The binder covered a patch of a bacterial cyclic nucleotide-binding protein where helices near the N-terminus meet neighboring strands. This surface offered hydrophobic side chains, exposed backbone and a pair of basic residues.

Target sequence: MNKSVVENLRRVELLSGLSDEELLQIATICKVRRLAGGQHVFNEGDEGDELFVIHEGCVRIVINTRGPDGTFTPSTINLLYSGQSFGEMVLLGGATRSATVVCVDPCVLLVIRERDFAALCERNPRIGYLVMRNMAADLAYKLRSSNLLLRGNIRWQQGELGKR

Starting minibinder, 68 residues: SAMEEYAKEVVEELKTMNEEEAKERLKKALRPVDDPIEFLELVNFMADNASEEDAKIVQEVKKEVLAE

The predicted pose of the binder on its target:
């Protein structure tokens, strides 16, 4: 039974590199939340203090984009599945949600409060180091991807507006 | 739900127990739970509905049973 929780946590990219004993410490601060398909886990702009690991189900990441008529419409930018996590930005402080997360189907989520995680890291700083390193690597990857898109947009604009 | 009712019954029993008795009662309730999600739901509900003092005992037992 208890090794099954640790086995699920071992698959979580955010927790990569933690030992089984360290994953057990993470398990001790986990709570469970069940949501029906279509339920919102949180909305863009909400204040939050929780991060989530998907144990079962699928969520979609949604941002509001400005449509052609000047209204904001939701756009799905990603799907996340069992073993993936979301909402990690609360660990960095400044805790407004940057996107809406909606359950596609019935979900079982593991929930970790930022305060509980912070207390755990004070007791075991290696956990804090590894999780923050993993998060930094993920953010660096996302930043690199965004820079590639931005670079493409700049070249396109420069090609349309003239040659300099 | 049946799980929530059971959890409340156990939490009520803890009020009349010393720490050692409380730990043994909690282990009796938690060790038979095979499903890890059901385990977390049960133990966390107990912690949320217990006094501050008993909730600390629940958290200690949660850690002990998870380590087994």
């Amino acid at each position: 039974m208890n090794k099954s929780v640790v086995e699920n946590l071992r698959r979580v990219e955010l927790l990569s590199g933690l030992s089984d004993e360290e994953l057990l410490q993470i398990a001790t601060i986990c709570k469970v939340r069940r949501l029906a398909g279509g339920q919102h886990v949180f909305n863009e702009g909400d204040e939050g203090d929780e991060l989530f690991v998907i144990h079962e189900g699928c969520v979609r990441i949604v941002i509001n984009t400005r449509g052609p008529d000047g209204t904001f419409t939701p756009s799905t930018i990603n799907l996340l599945y069992s073993g993936q996590s979301f909402g990690e930005m609360v660990l960095l402080g400044g805790a407004t949600r940057s996107a809406t997360v909606v359950c596609v189907d019935p979900c079982v989520l593991l929930v970790i409060r930022e305060r509980d995680f912070a207390a755990l890291c004070e007791r075991n700083p290696r956990i804090g180091y590894l999780v923050m390193r993993n998060m930094a690597a993920d953010l660096a990857y996302k930043l690199r991807s965004s820079n590639l898109l931005l670079r493409g947009n700049i070249r396109w604009q420069q090609g349309e507006l003239g040659k300099r | 739900s049946a799980m929530e009712e059971y959890a409340k019954e156990v939490v009520e029993e803890l009020k009349t127990m010393n720490e050692e008795e409380a730990k043994e009662r909690l282990k009796k309730a938690l060790r038979p739970v095979d499903d890890p999600i059901e385990f977390l739901e049960l133990v966390n509900f107990m912690a949320d509905n217990a006094s501050e003092e008993d909730a600390k005992i629940v958290q200690e037992v949660k850690k002990e049973v998870l380590a087994e």

At the start, binder helix 3 laid P36, I37 and L40 across a largely nonpolar area that included target V5, V32, H55 and V108. Its E41 and D48 formed salt bridges with target R34 and K31, respectively, while helix 4 brought K62, K63 and L66 against target T28. All structures were computed, and each change in binding reflects how a structure prediction model rated that variant's interface, with nothing measured.

## Step 1: E41D, N44S, L66G

Together, E41D, N44S and L66G were predicted to impair binding severely. In helix 3, E41 had paired with target R34 and N44 had hydrogen-bonded to the backbone of target C30, while L66 in helix 4 had rested on target N2, A27 and T28. With all three side chains cut back, the binder could not be placed reliably, and no single mutation could be blamed. The starting sequence remained the working design.

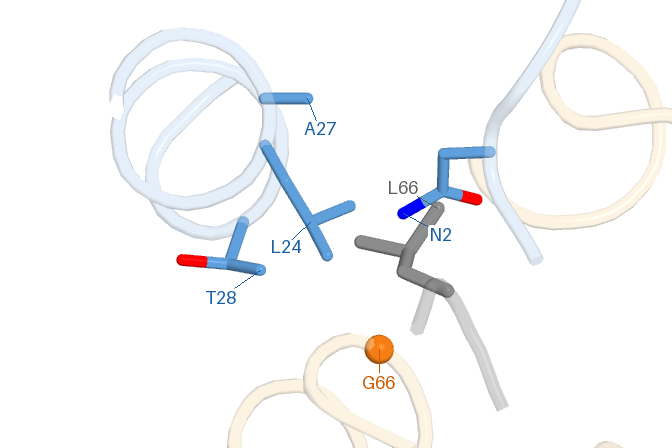
L66G beside target N2, L24, A27 and T28, with the old side chain in gray, the new residue in orange and target residues in blue. These views use one predicted model apiece and draw its polar contacts as dashes; the text goes by what most predictions agree on, which may be fewer bonds.

## Step 2: T16K

T16K was predicted to be tolerated, leaving binding about the same. Neither threonine nor lysine at this helix 1 position kept a contact with the target, which probably explains why the added charge mattered so little. The mutation was not kept.

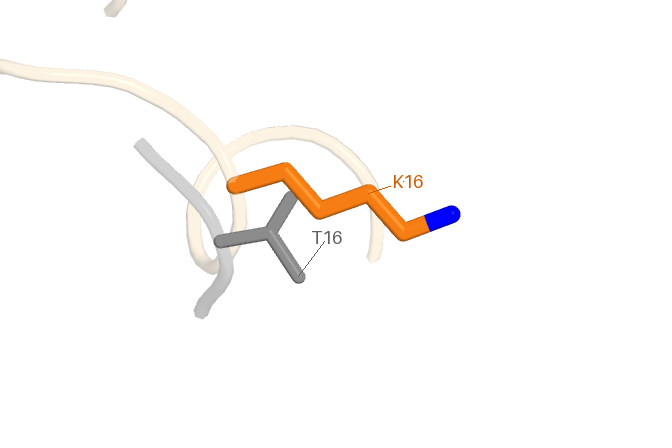
T16K, with no target residue near enough to be drawn.

## Step 3: L40F, D48Y, K62T

Computed binding went down sharply with L40F, D48Y and K62T. L40 had sat against target V5 and V32, D48 had paired with target K31, and K62 had donated hydrogen bonds to the target backbone at T28 and C30. The variant had no dependable bound arrangement and was discarded. Crowding, a lost salt bridge or lost hydrogen bonds could each have contributed.

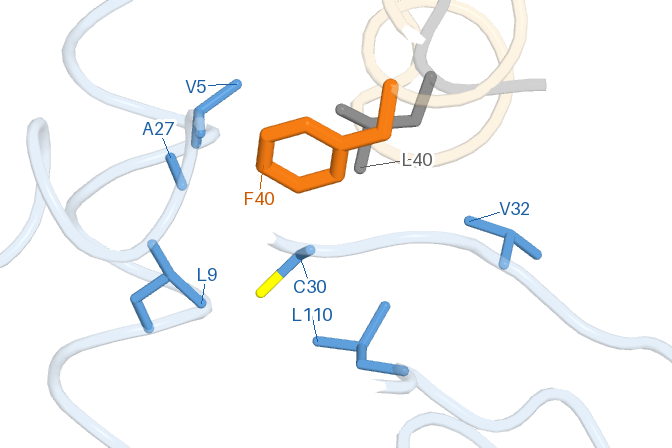
L40F among target V5, L9, A27, C30, V32 and L110.

## Step 4: N44D

N44D was predicted to improve binding. This helix 3 residue stayed against target K31, but its hydrogen bond moved from the backbone of target C30 to that of V32. Binder K62 also gained a bond to the backbone of target A27. A carboxylate is a good acceptor for a backbone NH, and the nearby target lysine may have favored its charge. N44D entered the working design.

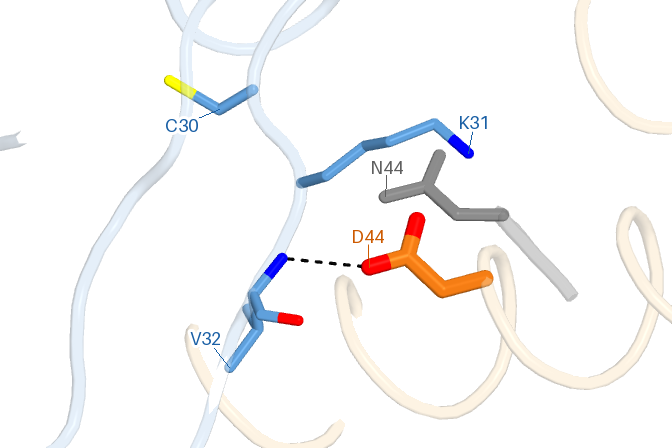
N44D next to target C30, K31 and V32.

## Step 5: V65W

V65W was predicted to destabilize the complex greatly and was dropped. The valine, in helix 4, had only grazed target M1, and tryptophan found no lasting partner. Binder F39 lost its contact with target M1, and both hydrogen bonds gained in step 4 disappeared. The bulky ring may have disturbed how the two helices sat on the target.

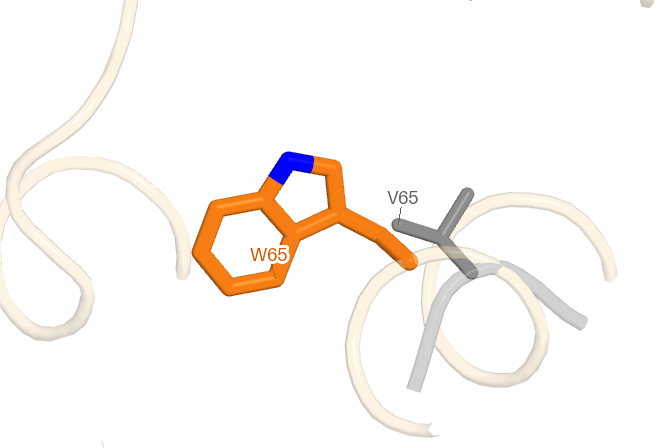
V65W, with no target residue within drawing range.

## Step 6: E68Q

E68Q was computed to be unfavorable. The binder's last residue had used its backbone to hydrogen-bond with target N2, whereas glutamine held no consistent contact. The bond from binder K62 to target A27 was also lost. Since glutamine has the same backbone, any effect of removing the charge was presumably indirect. E68 stayed.

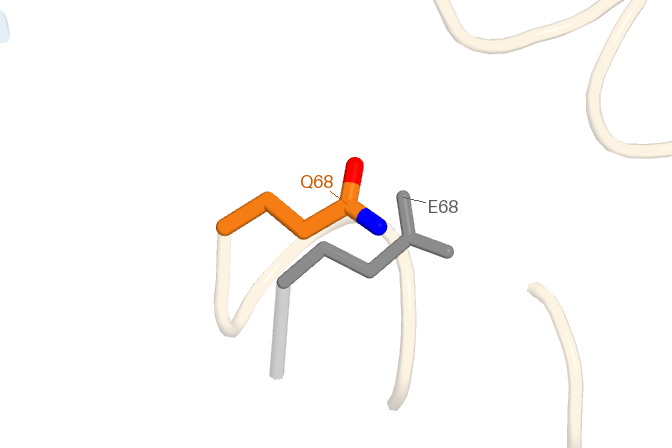
E68Q, with no target residue close enough to show.

## Step 7: K62Q

With K62Q, computed binding fell steeply. The lysine had reached from helix 4 to the backbone of target A27, T28 and C30. Glutamine still touched T28 but made none of those hydrogen bonds, and the binder shifted, its D44 exchanging the bond to target V32 for a salt bridge with K31. Carbonyls exposed at the end of a target helix likely suited a long, positive side chain better than a neutral amide. Lysine was retained.

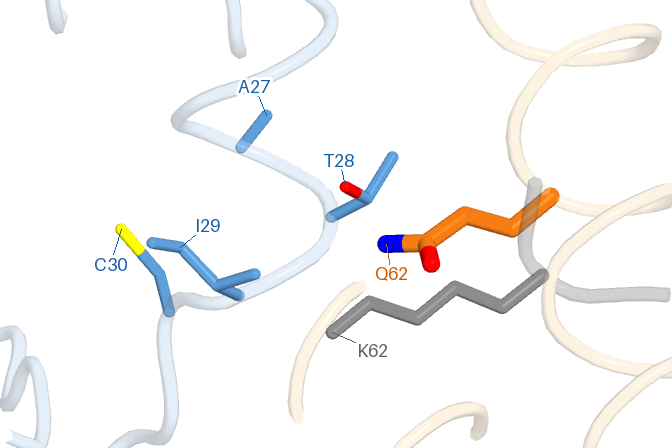
K62Q facing target A27, T28, I29 and C30.

## Step 8: L66S

L66S was predicted to be highly damaging and was set aside. Leucine had covered target V5, A27 and T28, and with serine no reliable placement of the binder emerged. A small polar side chain probably could not replace the hydrophobic packing that held this end of helix 4.

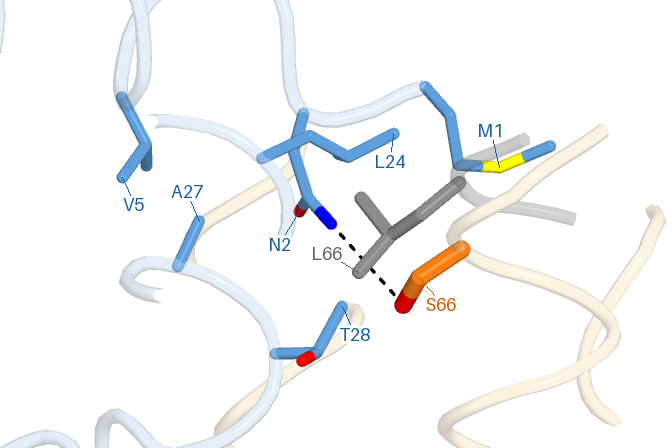
L66S near target M1, N2, V5, L24, A27 and T28.

## Step 9: K62Q, L66M, A67L

The helix 4 combination of K62Q, L66M and A67L was computed to be strongly unfavorable. M66 lay against target V5, L24 and A27 and bonded through its backbone to N2, while L67 reached target L24. However, Q62 again lacked the lysine's hydrogen bonds, and binder D44 lost its bond to target V32. The resemblance to step 7 suggested that extra packing could not offset K62Q, though the other two mutations were not tested alone. None was kept.

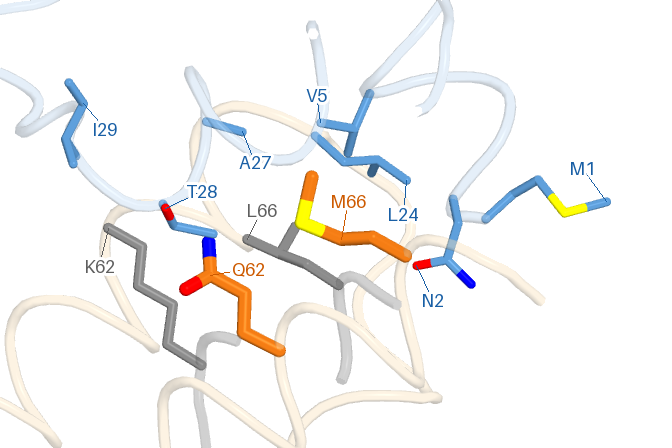
L66M and K62Q with nearby target residues, including V5, L24, A27 and T28.

## Step 10: I37D

A large drop in computed binding followed I37D. The isoleucine, in helix 3, had nestled against target V32 and H55, and the aspartate variant could not be positioned with confidence. Burying a charge on this largely nonpolar strand surface, close to target E56, was probably costly. The working design kept I37.

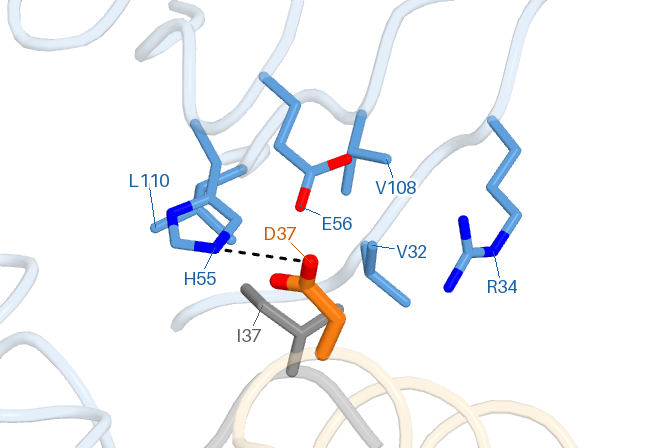
I37D beside target V32, R34, H55, E56, V108 and L110.

## Step 11: F39Y

F39Y was predicted to impair binding and was not adopted. Phenylalanine in helix 3 had leaned on target M1, a contact that tyrosine did not maintain, and binder K62 lost its bond to target A27. The added hydroxyl may have made the ring a poorer fit beside the nonpolar methionine.

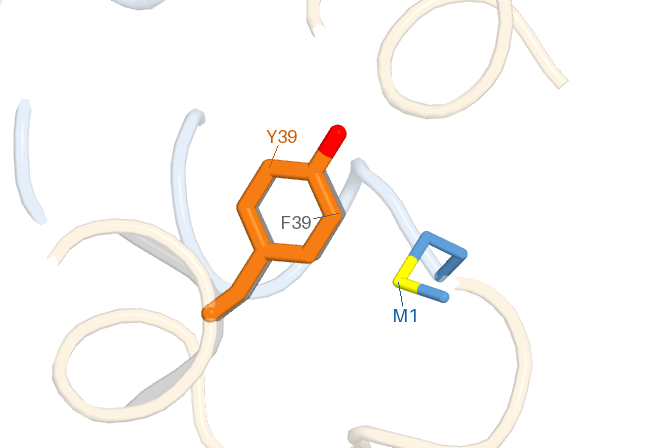
F39Y alongside target M1.

## Step 12: V33I

Computed binding went down with V33I, so valine stayed. This binder loop residue went from brushing target M1 to packing against it, with no loss seen elsewhere. The contacts did not explain the result.

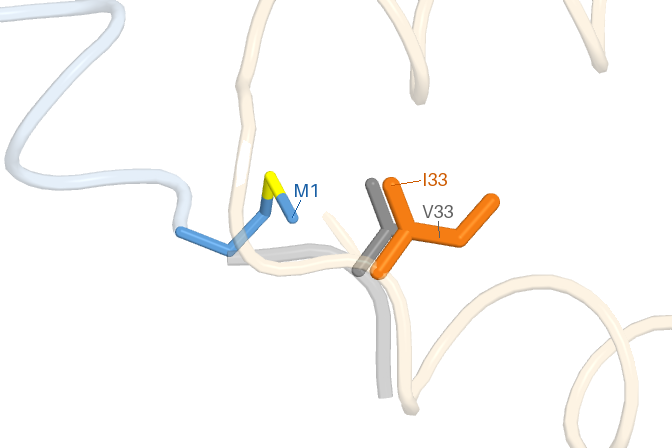
V33I next to target M1.

## Step 13: E41Q

E41Q was predicted to destabilize the complex markedly. Like glutamate, glutamine lay against target V32 and R34, but the salt bridge to R34 became an ordinary hydrogen bond. Binder K62 also lost its bond to target A27. Because the two side chains are nearly the same shape, the negative charge appeared to be what mattered. E41 was retained.

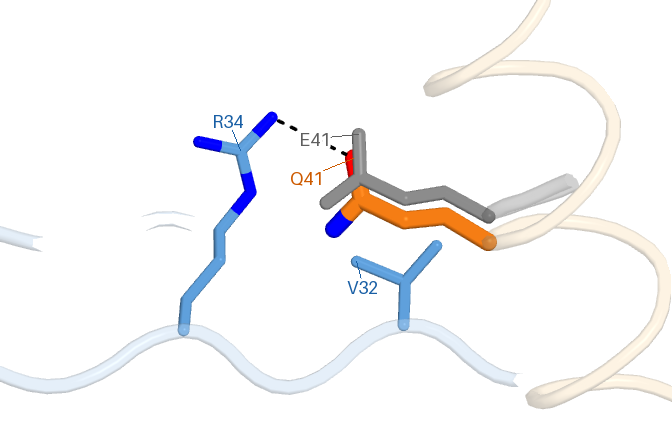
E41Q with target V32 and R34.

## Step 14: K27R, P36F, D44Q

As a group, K27R, P36F and D44Q were predicted to be advantageous. Early in helix 3, proline had touched only target S4 and V5. Phenylalanine extended that packing to target N8, L9, A27 and C30, and its backbone hydrogen-bonded to S4, plausibly through the NH that proline lacks. Binder V33 and L40 gained contacts with target M1 and C30, respectively.

Binder position 27, in helix 2, had no persistent target contact before or after. Q44 only skimmed target K31 and lacked the bond to V32, I37 lost its contact with target V32, and K62 lost its bonds to target A27 and T28. The aromatic packing may have outweighed these losses, but P36F was not isolated. All three mutations joined the working design.

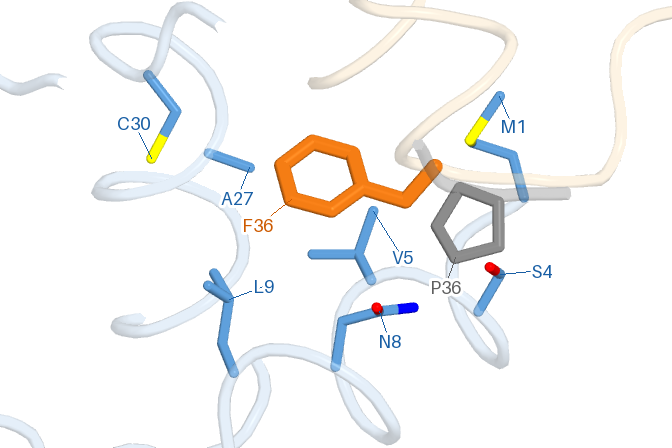
P36F among target M1, S4, V5, N8, L9, A27 and C30.

## Step 15: I37S

I37S was computed to be very unfavorable and was discarded. Isoleucine had rested on target H55, whereas serine made only glancing contact with target V32, R34, H55 and V108. Binder F36 lost touch with target N8, although K62 regained its bond to target T28. Together with I37D, this suggested a need for hydrophobic bulk, since even an uncharged polar residue fared badly.

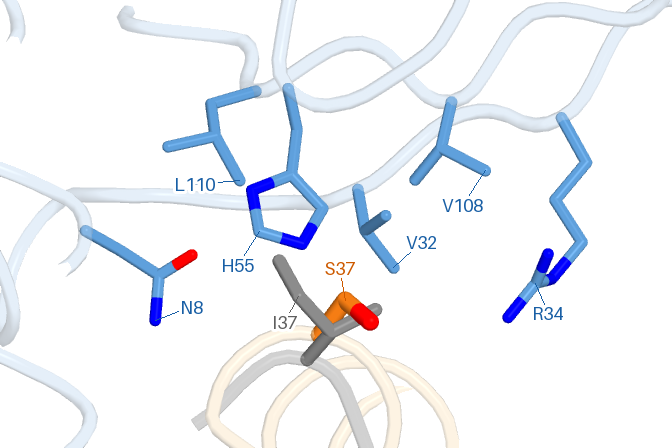
I37S near target V32, R34, H55 and V108.

## Step 16: Q44D

Computed binding went up with Q44D, which was kept. Where glutamine had hardly reached target K31, aspartate settled against it and restored the hydrogen bond to the backbone of target V32. Binder K62 recovered its bond to target T28, and both K62 and K63 packed against that residue. As in step 4, a short, charged acceptor seemed to suit this strand better than an amide.

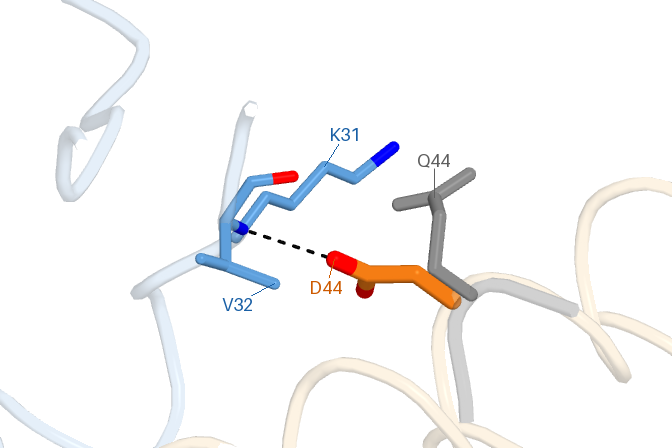
Q44D beside target K31 and V32.

## The resulting design

The best design came from step 16. It differed from the start by K27R, P36F and N44D, had a confidently modelled interface, and was predicted to bind far better.

Final sequence: SAMEEYAKEVVEELKTMNEEEAKERLRKALRPVDDFIEFLELVDFMADNASEEDAKIVQEVKKEVLAE

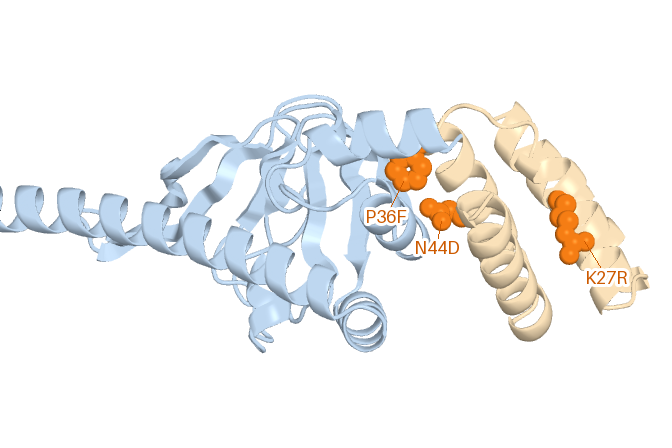
The whole final complex, with the target in pale blue, the binder in pale orange and side chains that differ from the start as orange spheres.

## What the target wants from a binder

The predictions favored hydrophobic packing combined with three well-placed charges. On the binder, aspartate at 44 bonded to the backbone of target V32, glutamate at 41 paired with target R34, and lysine at 62 reached the backbone of target T28 and C30. Neutral amides were computed to be worse at all three.

For packing, the predictions favored isoleucine at 37 against target H55, leucine at 66 over target A27 and T28, and phenylalanine at 39 beside target M1. Phenylalanine at 36 spread across the target's first helix, though its support came only from a combined step.

The changes to avoid were small or polar residues at binder positions 37 and 66, loss of charge at 41, 44 or 62, and tryptophan at 65. Even the conservative V33I, F39Y and E68Q lowered predicted binding, so the rim around the target's N-terminus also appeared sensitive to small changes.